Elongation factor P from Rhodobacterales, the target here, poses a problem of mixed chemistry. The site is rich in acidic side chains, with aromatic and aliphatic groups scattered among them, and a binder must cover the greasy parts without stranding charges away from water. All structures and outcomes below come from computer modelling, so real binding may differ.

The target sequence, possibly a single domain, is: MTMRLTTFLLAAALPGAVLAEGARLELDCTFVTACDAAGQCAPGHGPARFVVEPEAIDDDGTGLYTLWVDDGEGHTATGASRTGPFAWAPEEDVRMQLALTGETSALWIRQTLGTGGETPAGAEIDLMTCEVTF

The starting binder, a nanobody, is: QVQLVESGGGLVQAGGSLRLSCAASGRTDGRYGMGWFRQAPGKEREFVAVVYWGDGGTDYAHSVKGRFTISRDNAKNTVYLQMNSLKPEDTAVYYCAVSYTRLYGFEPDYWGQGTQVTVSS

Structure prediction before any mutation:
């Protein structure tokens, strides 16, 4: 019985992430371009503000966040990294994603689903310039 | 889905006032703007007023500027249209509307059923 105890100590030595300064994101955005699902684009209309708060994330930022748009309700979002994409559903037939795409740029995807929430009914992609605060 | 329910319409004498309310339900997040349109008999629906969610800015049709005031109550998820110094020309069905799109300015995605406003001379 020679080896089982030592192997598990190294795996446990990587404790849950110490949240780095600026793990919470605040984005104050204006809109550069908005496009529909058919690829028709025009200058976009804003502003919009986003707040993204980590709730339960790994060292690479994967996990659960709370996300607010403007004065709206907070929503649980899944995040693939600390800078997104973040995905949430503010309503049964609405899907949203937000991602930082640079130091001062972000992408917001909004999808609507048809009656019953099973088929796509529309989408909008917004390219934004944001003042980002960590 | 989003539902919009207007109230506060009715009959009023010229020079009087009314306050319209629009209670929204369903999706409350991601809103760009919410406002009012009106349609008189035999006329096309026309813009009246809008309030924007991001900066609280407002805009008005020229014909109502200075007489009508749009406002919002975030806690009640409600938008109001205060209509003062009413004229017979303001007689119409008033529709609440909401827009989520950022593509075309205030271009409503959803509409209420409408409330009748009648201004007698």
């Amino acid at each position: 019985m020679t080896m089982r105890l030592t192997t598990f100590l190294l795996a446990a030595a990587l404790p849950g992430a110490v949240l780095a300064e600026g793990a919470r994101l605040e984005l104050d955005c204006t809109f550069v371009t908005a496009c529909d699902a058919a690829g028709q684009c025009a200058p976009g209309h804003g502003p919009a503000r986003f707040v993204v708060e980590p709730e339960a994330i790994d060292d690479d930022g994967t996990g659960l966040y709370t996300l607010w748009v403007d004065d709206g309700e907070g929503h649980t979002a899944t995040g693939a990294s600390r800078t997104g994409p973040f995905a949430w559903a503010p309503e049964e037939d609405v899907r949203m994603q937000l991602a930082l795409t640079g130091e001062t740029s972000a992408l917001w995807i909004r999808q609507t689903l048809g009656t019953g929430g099973e088929t796509p009914a529309g989408a909008e992609i917004d390219l934004m310039t944001c003042e980002v605060t960590f | 889905q989003v539902q919009l329910v207007e109230s506060g319409g009715g009959l009023v004498q010229a020079g009087g006032s009314l306050r319209l309310s629009c209670a929204a339900s369903g999706r409350t997040d991601g809103r760009y703007g919410m406002g009012w349109f009106r349609q008189a008999p035999g006329k096309e629906r026309e813009f009246v007023a809008v309030v924007y969610w991001g900066d609280g800015g407002t805009d008005y049709a020229h014909s109502v500027k200075g007489r009508f005031t749009i406002s919002r109550d975030n806690a009640k998820n409600t938008v109001y249209l205060q209509m003062n110094s009413l004229k017979p020309e303001d007689t119409a069905v008033y529709y609440c509307a909401v827009s989520y799109t950022r593509l075309y300015g205030f271009e409503p995605d959803y509409w209420g059923q409408g409330t009748q406003v009648t201004v007698s001379s």

Numbering runs sequentially along each chain, without an antibody scheme. Every swap is made in the binder and judged against the reference, the best design so far, initially this one.

Step 1. Is threonine in place of Arg102, with lysine in place of Tyr104, bad news for binding?

Prediction: Yes, binding worsens, and the reference stays. In CDR3, Arg102 lies against target Phe31, His45 and Asp126 and hydrogen-bonds to the backbone of His45 and Pro47. Threonine keeps contact with target His45 and Glu124 but loses the rest, probably for lack of reach, and the binder shifts. Position 104 makes little contact either way.

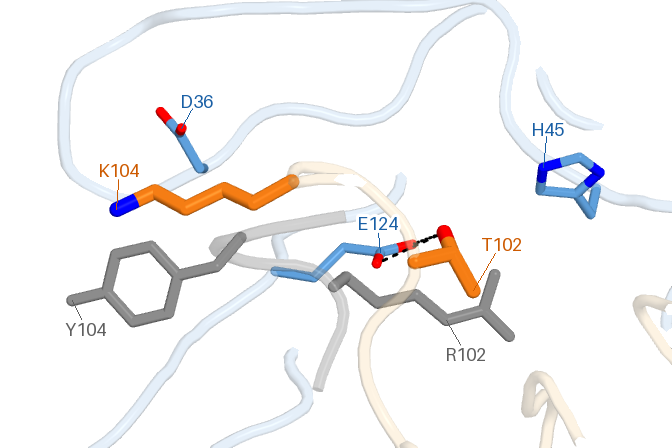
Thr102 and Lys104 near target Asp36, His45 and Glu124, with the old binder overlaid on the new pose; close-ups show old side chains gray, new ones orange and target residues blue. Only one of the repeated predictions is pictured each time, with dashes for its possible hydrogen bonds; the text counts only contacts that most of the models share.

Step 2. Does lysine in place of Arg27, with phenylalanine in place of Asp55, improve the fit?

Prediction: No, binding worsens sharply. Arg27 in CDR1 rests on target Glu91 and Val94, and Asp55 in CDR2 on target Pro47. The variant cannot be placed reliably, so contacts cannot say which swap is responsible.

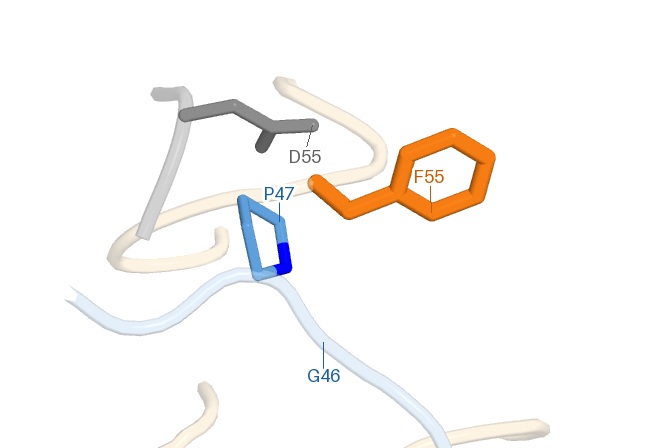
Phenylalanine in place of Asp55, overlaid on the earlier pose near target Gly46 and Pro47.

Step 3. Serine in place of Arg27 and proline in place of Gly54: keep, cut, or indifferent?

Prediction: Keep; binding improves, and this becomes the reference. Ser27 retains the backbone hydrogen bond to target Glu91, touches Pro90 and removes a positive charge near target Arg110. Pro54 settles against target Pro47, which glycine only grazed, and binder Arg102 trades contact with target Asp126 for a salt bridge to Asp70. Less repulsion or better packing could explain the gain.

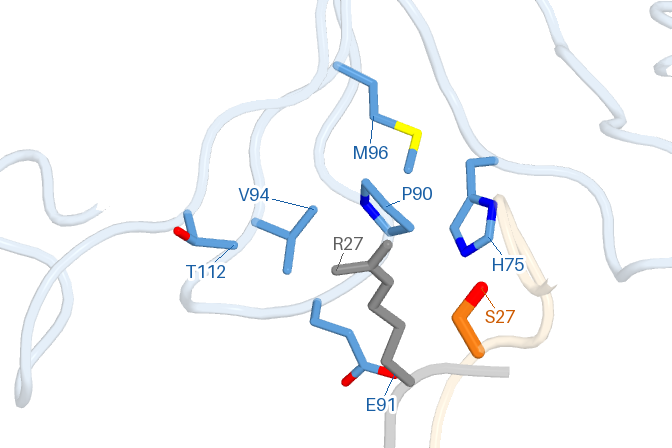
Serine in place of Arg27, near target Pro90, Glu91 and Val94.

Step 4. Is asparagine in place of Gly30, with glycine in place of Tyr32, bad news?

Prediction: Yes, binding falls steeply, and no dependable pose emerges. In CDR1, Gly30 skims target Val69, Met96, Trp108 and Arg110, while Tyr32 leans on target His45. Crowding at the first position or loss of the ring at the second may be responsible.

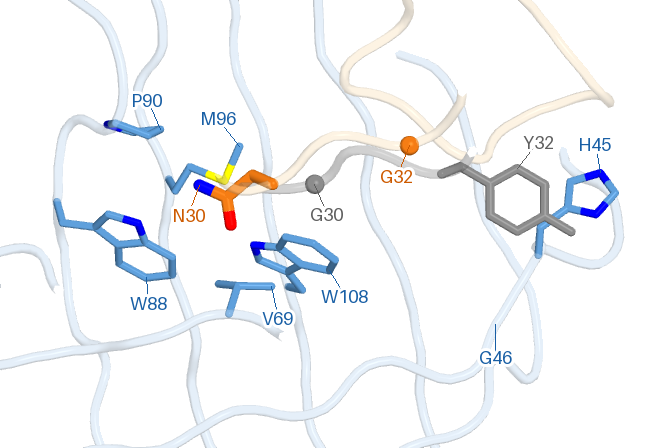
Asn30 and Gly32 near target His45, Val69, Met96 and Trp108.

Step 5. Does phenylalanine in place of Tyr32, with valine in place of Arg102, improve complementarity?

Prediction: No, binding is much worse, with the pose unresolved. Phenylalanine preserves the ring that meets target His45, whereas valine cannot reproduce arginine's side-chain hydrogen bonds or its salt bridge to target Asp70. Valine is the likelier cause, though it is not tested alone.

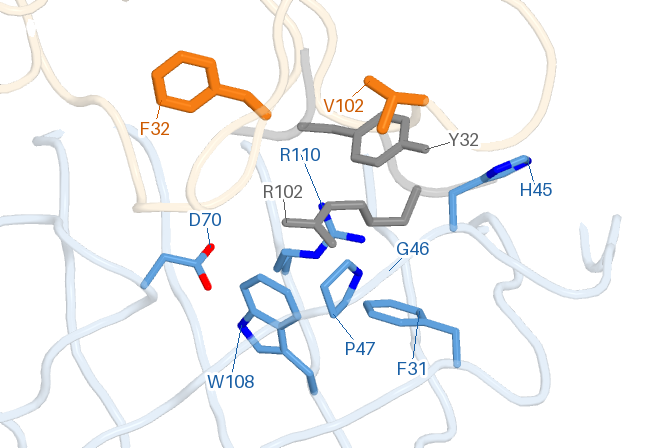
Phe32 and Val102 overlaid on the earlier pose near target Phe31, His45 and Asp70.

Step 6. What is the call on phenylalanine in place of Arg102 and arginine in place of Leu103?

Prediction: Cut; binding drops sharply, and the placement is uncertain. In CDR3, Leu103 covers target Ala34, Asp36, Cys41 and Ala42. The swaps put charge on this largely nonpolar patch and a nonpolar ring where hydrogen bonds are made, plausibly mismatching both.

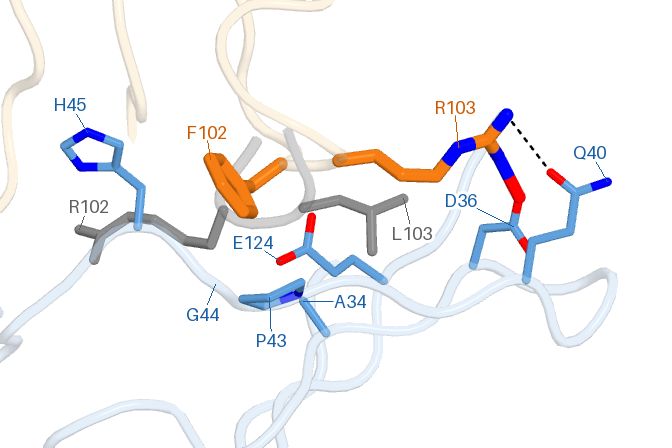
Phe102 and Arg103 near target Ala34, Asp36, His45 and Glu124.

Step 7. Is serine in place of Asp29, with phenylalanine in place of Tyr104, bad news?

Prediction: Neither good nor bad for binding, so the reference stands. Asp29 in CDR1 hydrogen-bonds to target His75 and Trp88 and touches Val69, Pro90 and Met96. Serine keeps only the Trp88 bond, but binder Ser27 and Thr28 gain bonds around target Glu73 and His75, perhaps compensating. Phe104 exchanges a hydrogen bond to target Gln40 for packing against Gln40 and Ala42.

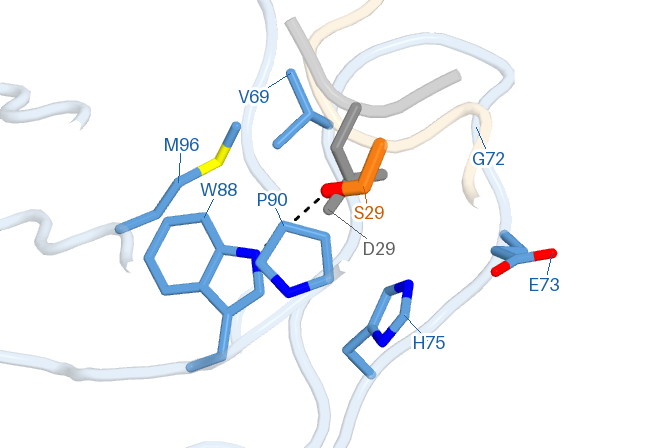
Serine in place of Asp29, near target Val69, His75 and Trp88.

Step 8. Does histidine in place of Pro54, with arginine in place of Leu103, improve the fit?

Prediction: No, binding worsens. His54 still meets target Pro47. Arg103 forms a salt bridge with target Asp36 but leaves Cys41 and Ala42, and binder Arg102 loses its bridge to target Asp70. An ion pair must pay for shedding water, and this one may not offset the losses.

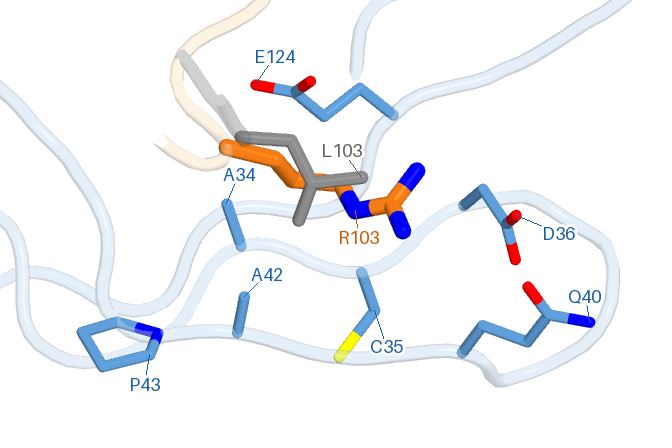
Arginine in place of Leu103, near target Ala34, Asp36 and Ala42.

Step 9. Glutamate in place of Asp29 and leucine in place of Tyr104: keep, cut, or indifferent?

Prediction: Cut; binding is far worse, without a trustworthy pose. Glutamate's extra carbon may overshoot target His75 and Trp88, while leucine removes the ring beside target Gln40. Either could matter.

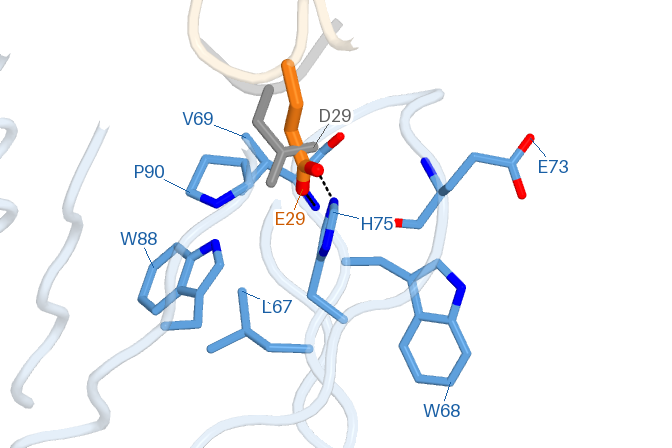
Glutamate in place of Asp29, near target Glu73, His75 and Trp88.

Step 10. Is aspartate in place of Ser27, with arginine in place of Leu103, bad news?

Prediction: Yes, binding deteriorates greatly, and the binder's position is unclear. Aspartate would bring negative charge beside target Glu91, and arginine again replaces the leucine covering target Cys41 and Ala42. Both are plausible liabilities.

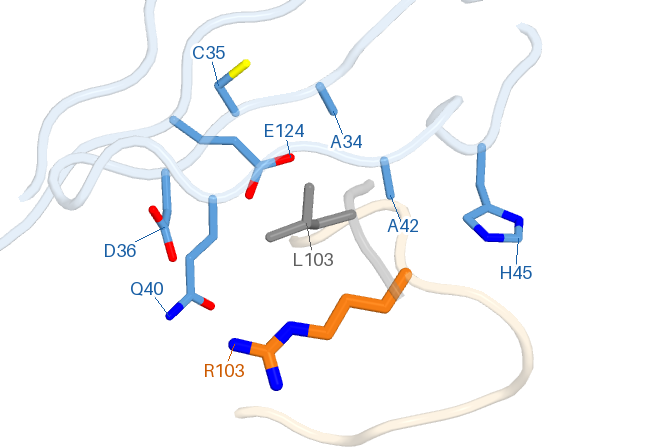
Arginine in place of Leu103, overlaid on the earlier pose near target Ala34, Asp36 and Ala42.

Step 11. Does glycine in place of Pro54, with methionine in place of Leu103, improve complementarity?

Prediction: Yes, binding improves, giving a new reference that also retains Ser27. Met103 keeps leucine's packing partners and extends to target Cys35 and Glu124, as suits a longer, flexible nonpolar chain. Gly54 gives up most contact with target Pro47, and binder Arg102 loses its bridge to target Asp70, so neither seems essential. Methionine is the probable source of the gain, though the swaps come together.

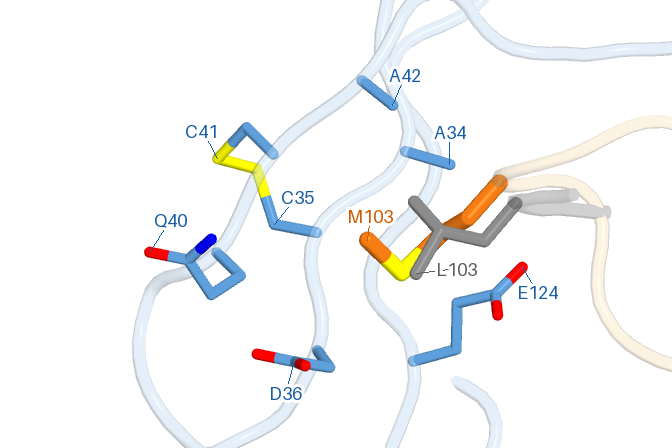
Methionine in place of Leu103, near target Ala34, Cys35, Cys41 and Glu124.

Step 12. What is the call on isoleucine in place of Thr28 and asparagine in place of Asp29?

Prediction: Indifferent; binding is about level, and neither is adopted. Ile28 rests on target Gly72, which threonine hardly reaches. Asn29 keeps the hydrogen bond to target Trp88 and trades the His75 bond for one to the Glu73 backbone. Position 29 apparently does not need a charge.

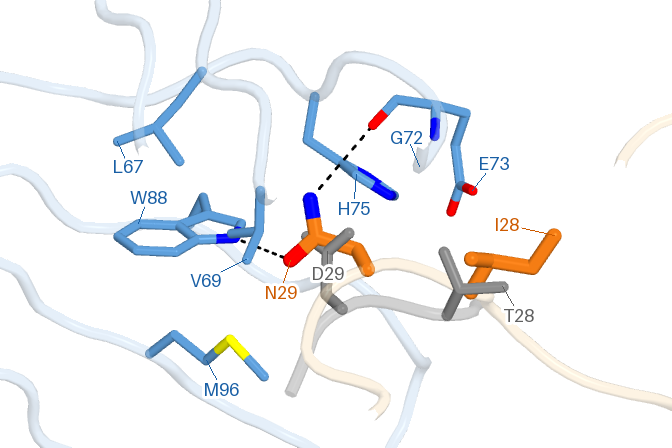
Ile28 and Asn29 near target Gly72, Glu73, His75 and Trp88.

Step 13. Is valine in place of Gly30, with tyrosine in place of Arg102, bad news?

Prediction: Yes, binding worsens greatly. Val30 gains contact with target Pro90, Glu91 and Met96, but the pose shifts and binder Asp29 loses target Trp88, Pro90 and Met96. Tyr102 still touches target His45 but lacks arginine's bonds to that loop's backbone. Valine may displace CDR1 while tyrosine loosens CDR3.

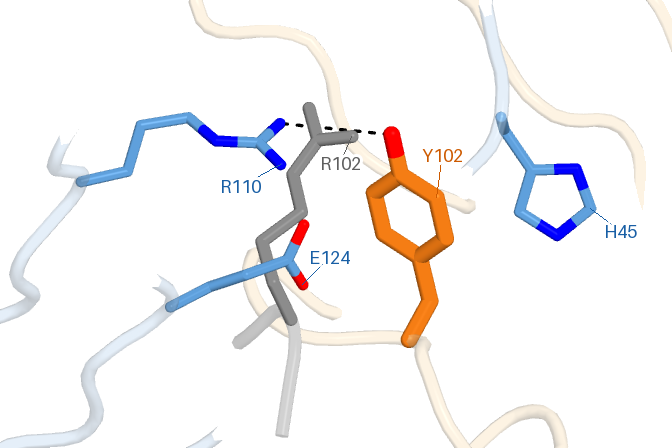
Tyrosine in place of Arg102 near target His45, Arg110 and Glu124, with the old binder overlaid on the new pose.

Step 14. Does phenylalanine in place of Ser27, with asparagine in place of Thr28, improve the fit?

Prediction: No, binding worsens. Phe27 keeps serine's contacts and adds target Val94, while position 28 stays at the fringe of target Gly72. These contacts do not explain the decline.

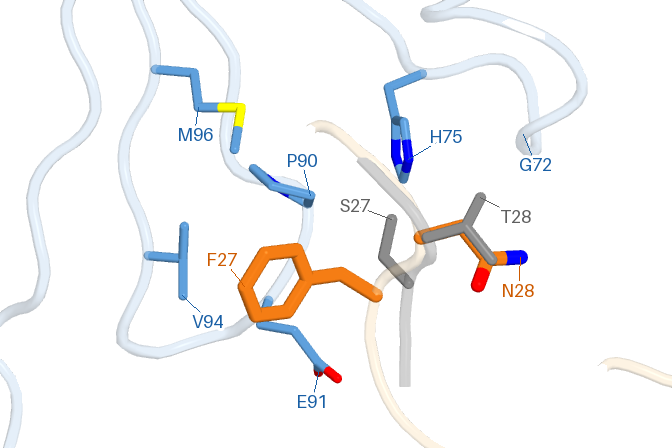
Phe27 and Asn28 near target Gly72, Pro90, Glu91 and Val94.

Step 15. Isoleucine in place of Gly30 and proline in place of Tyr100: keep, cut, or indifferent?

Prediction: Cut; binding is much worse, and no credible pose results. Isoleucine may crowd target Met96 and Trp108. Proline restricts the CDR3 backbone and could disturb the hydrogen bond it makes there with target Arg110.

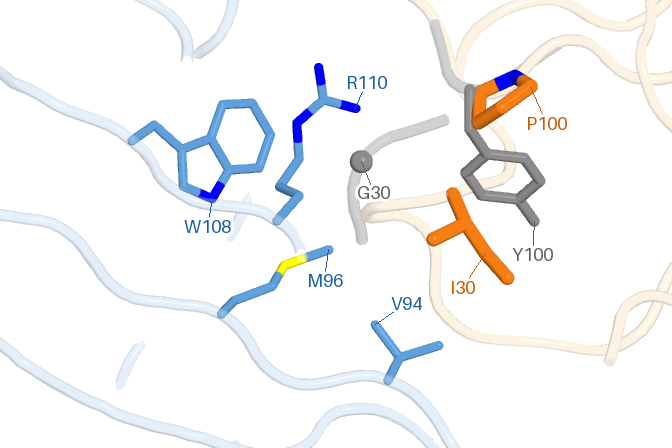
Ile30 and Pro100 overlaid on the earlier pose near target Met96, Trp108 and Arg110.

Step 16. Is glutamate in place of Asp55, with lysine in place of Arg102, bad news?

Prediction: Yes, binding falls sharply, leaving the pose in doubt. Both swaps conserve charge, but lysine lacks the flat, multiply hydrogen-bonding head that arginine presents to the target's His45 loop. A longer acid beside target Pro47 may also contribute.

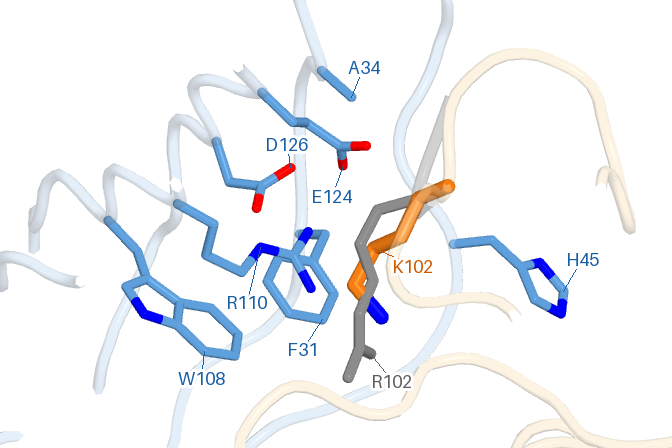
Lysine in place of Arg102, near target Phe31, His45 and Asp126.

The best design is the reference from step 11, which differs from the start only by Ser27 and Met103. It is predicted to bind far better than the start, with moderate confidence in the modelled interface.

Its sequence is: QVQLVESGGGLVQAGGSLRLSCAASGSTDGRYGMGWFRQAPGKEREFVAVVYWGDGGTDYAHSVKGRFTISRDNAKNTVYLQMNSLKPEDTAVYYCAVSYTRMYGFEPDYWGQGTQVTVSS

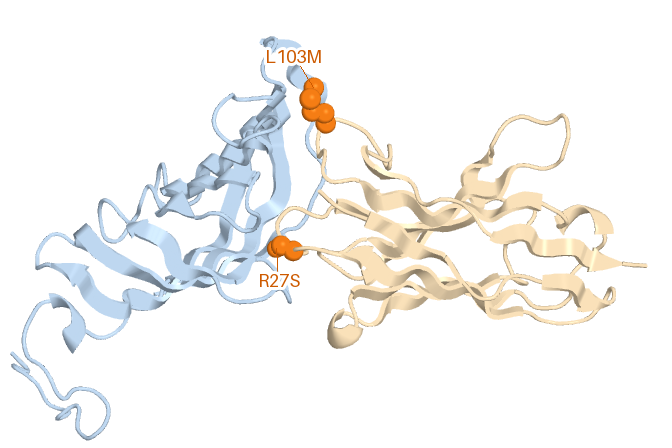
The final complex, with the target pale blue, the binder pale orange and side chains that differ from the start as orange spheres.

What does this target want from a binder? The predictions favor a CDR3 with arginine at 102, reaching target Phe31 and the backbone of His45 and Pro47, beside a flexible nonpolar residue at 103, preferably methionine, covering target Ala34, Cys35, Cys41 and Ala42. Binder Tyr100 and Thr101 add hydrogen bonds to target Arg110 and Glu124, and tyrosine or phenylalanine appears acceptable at 104.

In CDR1, they favor small, neutral serine at 27 beside target Pro90 and Glu91, a short polar side chain at 29 bonding to target Trp88, glycine at 30, and Tyr32 against target His45. Outside CDR1 and CDR3, the favored design keeps Asp55 against target Pro47, with framework Arg72 and Asn74 engaging target Asp71.

The predictions argue against replacing binder Arg102, even with lysine, putting arginine at 103, enlarging Gly30, lengthening Asp29, or placing an acid or a large ring at 27. Because every step pairs two swaps, these preferences are inferences, best supported where they recur with different partners.